The target was an MSP domain-containing protein: MGVPEISIERTRSGIRITNRSRDRVRIISVSLSYRYTVASTSSRSDQPYASRIGSEKSSLMRDLDPGSSIDIDFDLPEMLVSAEVVVERGKERHVVSRSFV

The starting antibody Fv had these heavy (HC) and light (LC) chains, each numbered sequentially: VH: QVQLVQSGAEVKKPGSSVKVSCKASGGSDFLLIISWVRQAPGQGLEYLGWIFVNFGATKYNEKFKGRVTITADKSTSTAYMELSSLRSEDTAVYYCARPGDVNDSNYNPLAYWGQGTMVTVSS VL: DVVMTQSPLSLPVTLGQPASISCRSSQSLLDDNGITYLYWFQQRPGQSPRRLIYKGSNRSSGVPDRFSGSGSGTDFTLKISRVEAEDVGVYYCMQRFESPYTFGQGTKLEIK

Structure prediction before any mutation:
């Protein structure tokens, strides 16, 4: 049994995680990485803004039947870079990743 | 239990500024976005903007361009909304709101609201 | 800005009877992934708003099942199957499809 077919899709206001396999799975956690800008604190006047990478992880522990989805909404002004989902089927855990850049 | 507690009522003169605070507690800080909405007496709801608390990114309603500043202190999970150049039509109750818990099936924005802060602008 | 239009603006209802509130958007709130960015809020007299429905038809936690949301595209309905005294207040729809988020003008529900 290979990695469960899990899709991670960008929506207008976040991501949608869909169980495309034929088995019930459990979504253990989600990690999101994104780029955002802040005002620079440097005394250098030629760099008024800085670009940062932020990352947040949350435990979900939610069961997901075949064909079902979880939506995670956020209204970020910065571009979402990637998502990483830890999924469990039976006794095994797998990591499913999606890059959006 | 998720709570949003706002600072107390304010009476201001035209041309001044007001800064309203909103402290979030009891919920996950994952993707914590604090939104600000106002309601003039006897009127409907009007969206002002939001802040992504952990990283400081903001989005504003362009109607308030240059007059609204939203900030946050992530160490205390507190957001602030400052409205400058106050006019009598800015008299309203100002609300903050946040999304639901990520462990809750209704994780979506504006799930929990603060108690509101009345701001009265009069000469 | 997306304009949200509610009907009726005033809704007197007899206790125990159904109520229906309409909301229309000036553009579709449905995205390519089938997500509808329409939300319903209740504001009881003297209280902060309370979210009832998210994404068209999903009840928020703690909302009684007598409340339901339906519709798609530009036409949406909030229904209360049996109105109770605690349901008195103003109901708002809101779109989150594009910034700035905008609300309908409100529907005041009263017991007659």
């Amino acid at each position: 049994m290979g990695v469960p077919e899990i899709s991670i899709e960008r929506t207008r206001s976040g991501i949608r995680i869909t169980n495309r396999s034929r088995d019930r799975v459990r979504i253990i956690s989600v990690s999101l990485s994104y780029r955002y800008t802040v005002a620079s604190t440097s005394s250098r006047s030629d760099q008024p803004y800085a670009s940062r990478i932020g990352s947040e992880k949350s435990s979900l522990m939610r069961d997901l039947d075949p064909g079902s989805s979880i939506d995670i909404d956020f209204d970020l002004p910065e571009m979402l870079v990637s998502a990483e989902v830890v999924v469990e089927r039976g006794k095994e855990r797998h990591v499913v990743s999606r890059s959006f850049v | 239990q998720v709570q949003l507690v706002q600072s107390g009522a304010e009476v201001k003169k035209p041309g001044s500024s007001v800064k309203v605070s909103c402290k979030a507690s009891g919920g996950s800080d994952f993707l914590l976005i604090i939104s600000w909405v106002r309601q003039a007496p006897g009127q409907g709801l009007e969206y002002l903007g939001w802040i992504f608390v952990n990283f400081g990114a903001t989005k504003y309603n362009e109607k308030f361009k240059g007059r609204v500043t939203i900030t946050a202190d992530k160490s205390t999970s507190t957001a602030y909304m400052e409205l400058s150049s106050l006019r009598s039509e800015d008299t309203a109750v100002y609300y903050c709101a946040r999304p639901g818990d990520v462990n809750d099936s209704n994780y979506n924005p504006l799930a929990y609201w603060g108690q509101g802060t009345m701001v009265t602008v009069s000469s | 800005d997306v304009v949200m239009t509610q009907s009726p603006l005033s809704l007197p209802v007899t206790l125990g009877q159904p109520a229906s509130i309409s909301c229309r958007s000036s553009q579709s709130l449905l995205d390519d992934n089938g997500i509808t960015y329409l939300y319903w809020f209740q504001q009881r007299p003297g209280q902060s708003p309370r979210r009832l429905i998210y994404k068209g038809s999903n009840r928020s936690s703690g909302v009684p099942d007598r409340f339901s949301g339906s519709g798609s595209g530009t036409d949406f309905t909030l229904k209360i199957s049996r109105v109770e005294a605690e349901d008195v207040g103003v109901y708002y729809c809101m779109q989150r499809f594009e910034s700035p988020y905008t609300f309908g003008q409100g529907t005041k529900l009263e017991i007659k």

Every structure and binding outcome here comes from prediction, and nothing was measured.

## Variant 1: HC 31 and LC 96

HC Leu31Trp/LC Arg96Asn was predicted to be very harmful, so the starting design remained the baseline. HC Leu31 had rested against target Leu32 and Phe74, while LC Arg96 had formed salt bridges with target Asp73 and Asp75. The variant could not be placed reliably on the target. Crowding by tryptophan, the loss of charge pairing, or both may have been responsible.

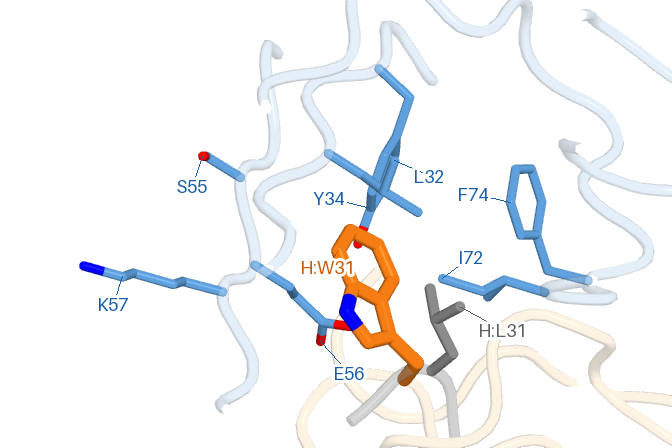
HC Leu31Trp overlaid on the baseline pose, with the old side chain in gray, the new one in orange and target residues, including Leu32, Glu56 and Phe74, in blue. These views use one predicted model apiece and draw its polar contacts as dashes; the description keeps to bonds found in a majority of the models.

## Variant 2: HC 57

HC Ala57Gln was predicted to be helpful and became the baseline. Alanine at this CDR-H2 position had made no consistent contact. Glutamine hydrogen-bonded to target Thr37, including its backbone, and lay against target Leu76 and Met79. Its longer reach probably extended the interface, although contacts elsewhere also shifted.

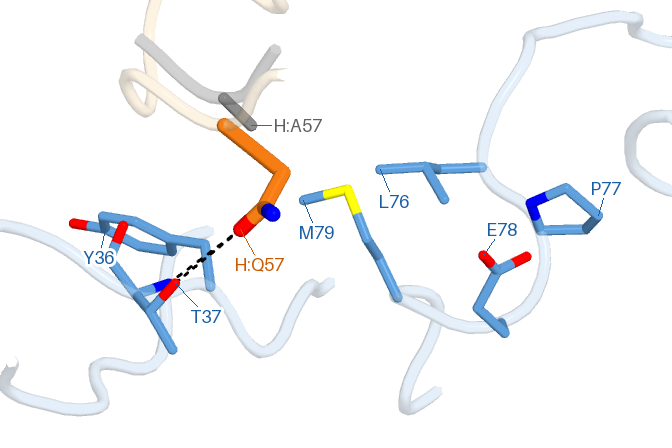
HC Ala57Gln with target Thr37, Leu76 and Met79.

## Variant 3: HC 57

HC Gln57Tyr came out as harmless in prediction but offered no gain, so glutamine stayed. Tyrosine gave up the hydrogen bonds to target Thr37 while still covering target Leu76 and Met79. This suggested that reaching the hydrophobic patch mattered more than those particular bonds.

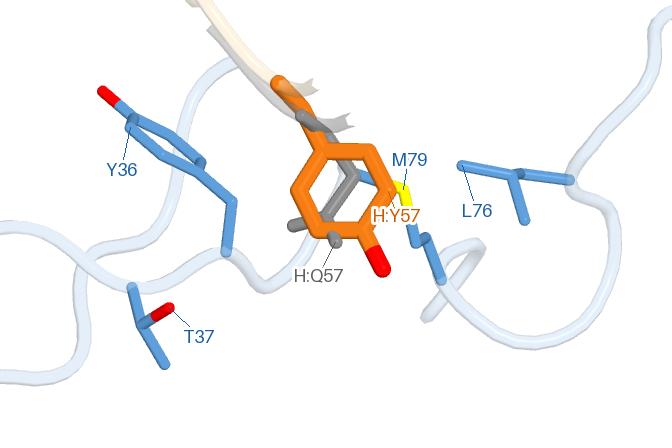
HC Gln57Tyr with target Tyr36, Thr37, Leu76 and Met79.

## Variant 4: HC 55

HC Phe55Tyr was predicted to be harmful and was dropped. Both rings at this CDR-H2 site sat against target Tyr34, Tyr36, Gly54 and Glu56, and tyrosine added a hydrogen bond to the backbone of target Ser55. Nearby HC Phe52, however, lost contact with target Glu56 and Met79. Accommodating the hydroxyl may have disturbed the loop's fit.

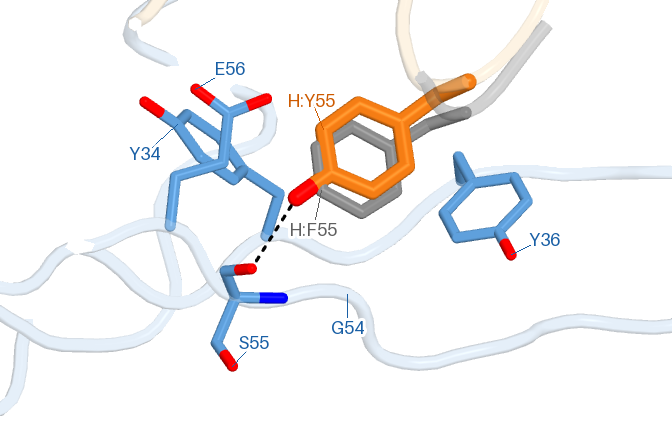
HC Phe55Tyr with target Tyr34, Tyr36 and Ser55.

## Variant 5: HC 30

For HC Phe30Arg, the predicted effect was very harmful, and the baseline was kept. In CDR-H1, phenylalanine had covered target Val30, Leu32 and the strand from Glu56 to Ser58. Arginine yielded no dependable model of the complex, plausibly because a flexible, charged side chain suited this partly hydrophobic surface poorly.

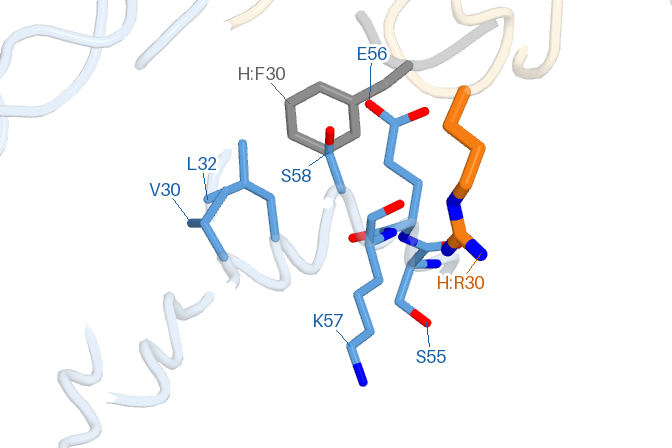
HC Phe30Arg overlaid on the baseline pose beside target Val30, Leu32 and Lys57.

## Variant 6: HC 55 and LC 37

HC Phe55Arg/LC Tyr37Phe was predicted to be harmless, roughly matching the baseline without replacing it. Arginine touched less of the target than phenylalanine had, but stayed against target Tyr34 and Tyr36 and hydrogen-bonded to the former. In CDR-L1, LC Phe37 preserved tyrosine's packing with target Arg12 and Ser13. Some CDR-H3 hydrogen bonds disappeared while new packing appeared elsewhere, so gains and losses may have cancelled.

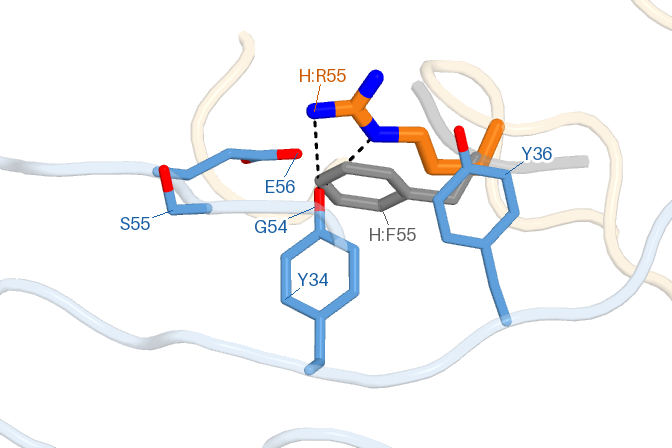
HC Phe55Arg with target Tyr34, Tyr36 and Glu56.

## Variant 7: HC 30

HC Phe30Ile was predicted to be very harmful and was discarded. Without the ring that had lain over target Val30 and Leu32, no convincing binding arrangement emerged. Since isoleucine is also nonpolar, hydrophobicity alone seemed insufficient here.

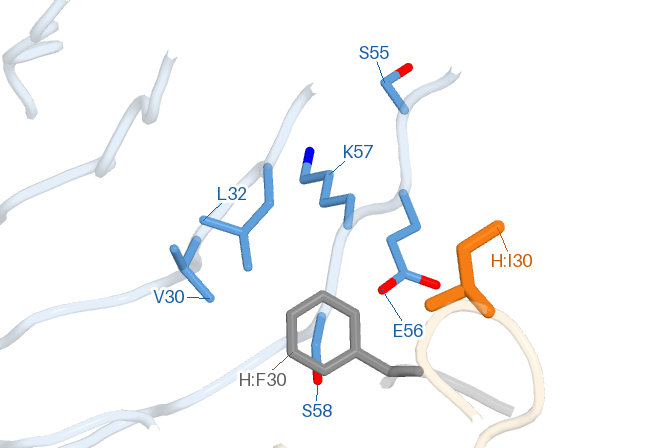
HC Phe30Ile overlaid on the baseline pose beside target Val30, Leu32 and Ser58.

## Variant 8: LC 55

The prediction for LC Lys55Asp was strongly harmful, so lysine was retained. This CDR-L2 residue had formed salt bridges with target Asp71 and Asp73, whereas the variant's position on the target was uncertain. Reversing the charge probably turned attraction into repulsion at the acidic patch.

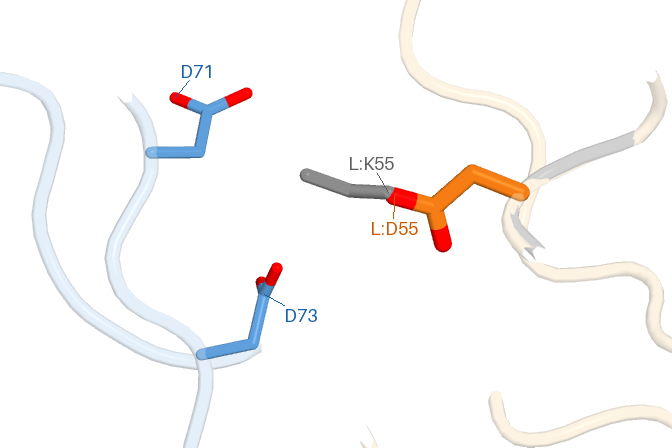
LC Lys55Asp overlaid on the baseline pose beside target Asp71 and Asp73.

## Variant 9: HC 30

HC Phe30Val was predicted to be very harmful, leaving the baseline unchanged. The complex could not be modelled with confidence. Short, branched valine presumably could not span the surface from target Val30 and Leu32 across to Ser58 as the flat ring had.

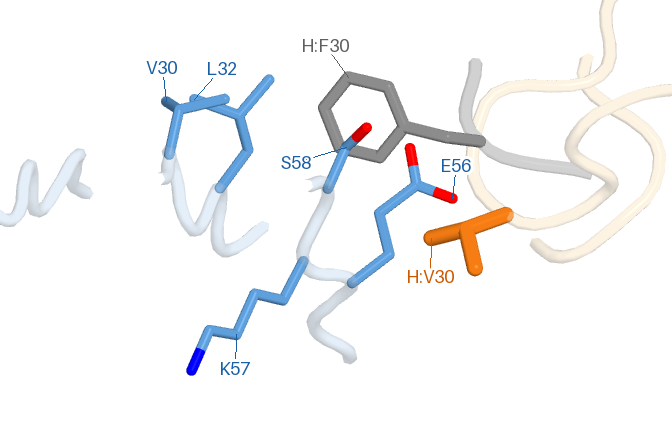
HC Phe30Val overlaid on the baseline pose beside target Val30, Leu32 and Ser58.

## Variant 10: LC 99

LC Ser99Arg, predicted to be helpful, joined HC Gln57 in the baseline. Serine in CDR-L3 had had no lasting contact with the target. Arginine formed a salt bridge with target Glu78 and a hydrogen bond to the backbone of target Asp75. A long, positive side chain apparently reached an acidic loop that serine could not.

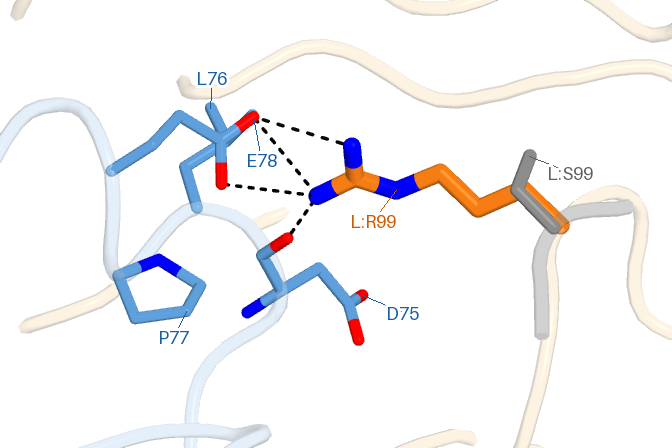
LC Ser99Arg with target Asp75 and Glu78.

## Variant 11: HC 30 and 52

HC Phe30Met/Phe52Glu was predicted to be very harmful and was not kept. It removed both the ring over target Val30 and Leu32 and the CDR-H2 ring touching target Tyr34, Glu56, Leu76 and Met79. No trustworthy placement resulted. Glutamate seemed a poor match for those hydrophobic and acidic neighbours, but its effect could not be separated from methionine's.

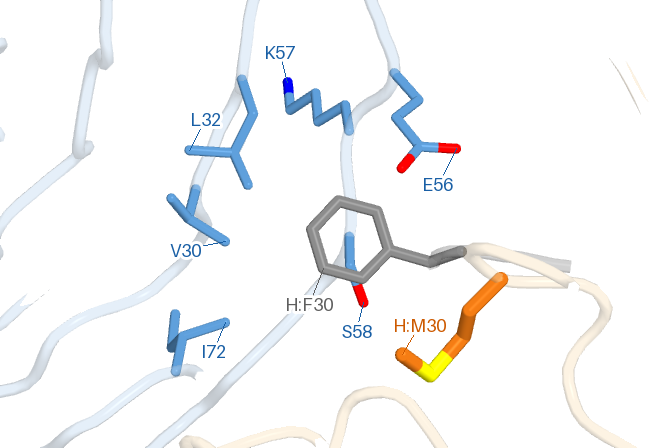
HC Phe30Met overlaid on the baseline pose beside target Val30, Leu32 and Ile72.

## Variant 12: LC 33

LC Asn33Ser was predicted to be harmless, with little effect either way, and was not carried forward. Both residues at this CDR-L1 site hydrogen-bonded to target Arg16 through their own backbone, which probably explained why the swap was tolerated.

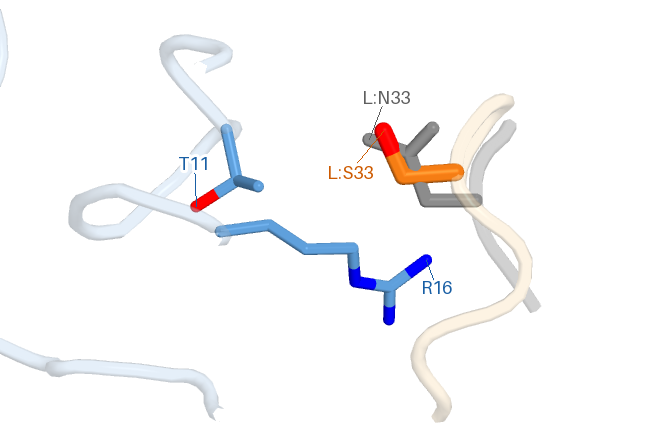
LC Asn33Ser with target Thr11 and Arg16.

## Variant 13: HC 31 and 33

The pair HC Leu31Ser/Ile33Met was predicted to be very harmful, and the baseline stood. Both original CDR-H1 residues had touched target Phe74, and leucine had also reached target Leu32. Serine only hydrogen-bonded to target Glu56, while methionine lay against target Asp75. Lost hydrophobic packing was a likely cause, though neither edit was tested alone.

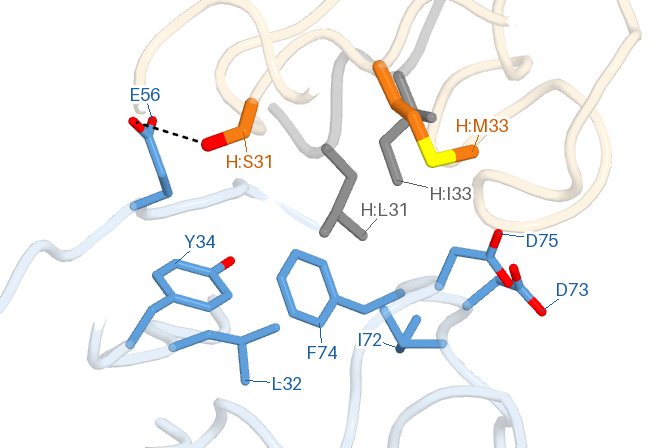
HC Leu31Ser/Ile33Met with target Leu32, Glu56, Phe74 and Asp75.

## Variant 14: HC 108 and LC 97

HC Asn108Trp/LC Phe97Gln was predicted to be harmful and was set aside. Asparagine in CDR-H3 had hydrogen-bonded to target Asp73, whereas tryptophan found no stable partner on the target. In CDR-L3, glutamine kept the backbone hydrogen bond to target Arg12 but lost the ring's packing against it. Either loss could have contributed.

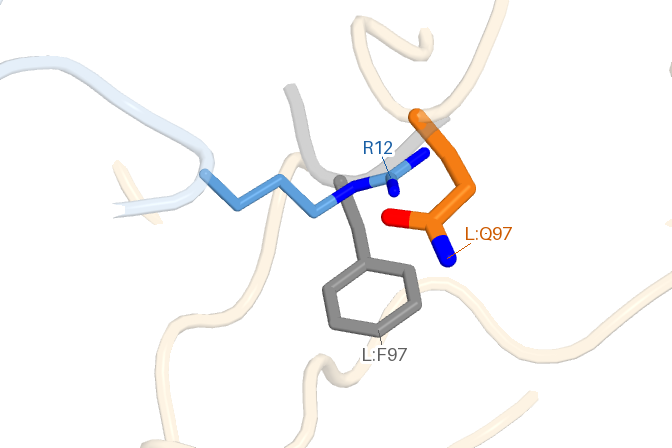
LC Phe97Gln with target Arg12.

## Variant 15: HC 107 and 108

Together, HC Tyr107Asn/Asn108Ser were predicted to be helpful, and both entered the baseline. Tyrosine had touched target Ile72 and hydrogen-bonded to target Ser58. Its replacement instead sat against target Asp73 and bonded to that residue's backbone, while HC Ser108 maintained a hydrogen bond to the same aspartate. Smaller polar side chains may have fitted CDR-H3 around it more comfortably, but the credit belonged to the pair.

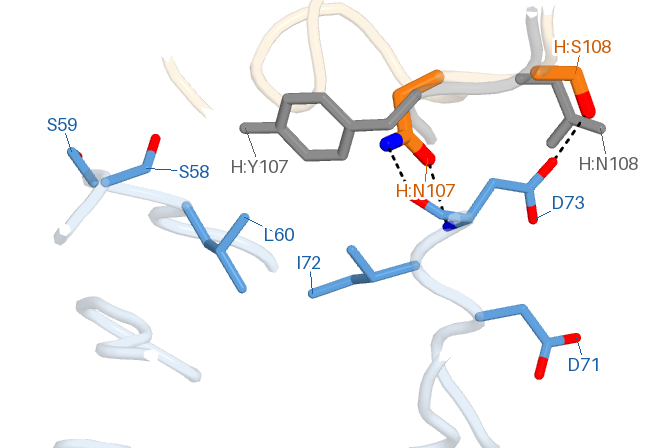
HC Tyr107Asn/Asn108Ser with target Ser58, Ile72 and Asp73.

## Resulting design

The best design carried HC Ala57Gln/Tyr107Asn/Asn108Ser and LC Ser99Arg. It was predicted to be far better than the start, with a confidently modelled interface.

Its sequence was: VH: QVQLVQSGAEVKKPGSSVKVSCKASGGSDFLLIISWVRQAPGQGLEYLGWIFVNFGQTKYNEKFKGRVTITADKSTSTAYMELSSLRSEDTAVYYCARPGDVNDSNNSPLAYWGQGTMVTVSS VL: DVVMTQSPLSLPVTLGQPASISCRSSQSLLDDNGITYLYWFQQRPGQSPRRLIYKGSNRSSGVPDRFSGSGSGTDFTLKISRVEAEDVGVYYCMQRFERPYTFGQGTKLEIK

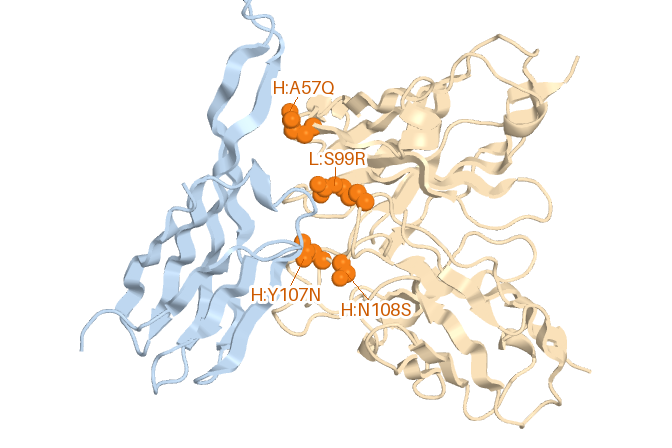
The whole final complex, with the target in pale blue, the binder in pale orange and side chains that differ from the start as orange spheres.

## What the predictions favored

The predictions favored hydrophobic cover over target Val30, Leu32, Tyr34 and Phe74, supplied by HC Phe30, Leu31, Ile33 and Phe52. The evidence was clearest for the ring at HC 30, since the others were changed only in pairs. HC 57 benefited from a side chain long enough to reach target Met79, with glutamine and tyrosine about equal.

Along the target's acidic stretch from Asp71 to Glu78, the models favored positive charge at LC 55, LC 99 and probably LC 96, together with small polar residues at HC 107 and 108 beside target Asp73.

They argued against arginine or branched aliphatic residues at HC 30, tyrosine at HC 55 and negative charge at LC 55. Paired edits also cautioned, less conclusively, against tryptophan at HC 31 or 108, serine at HC 31 and glutamate at HC 52.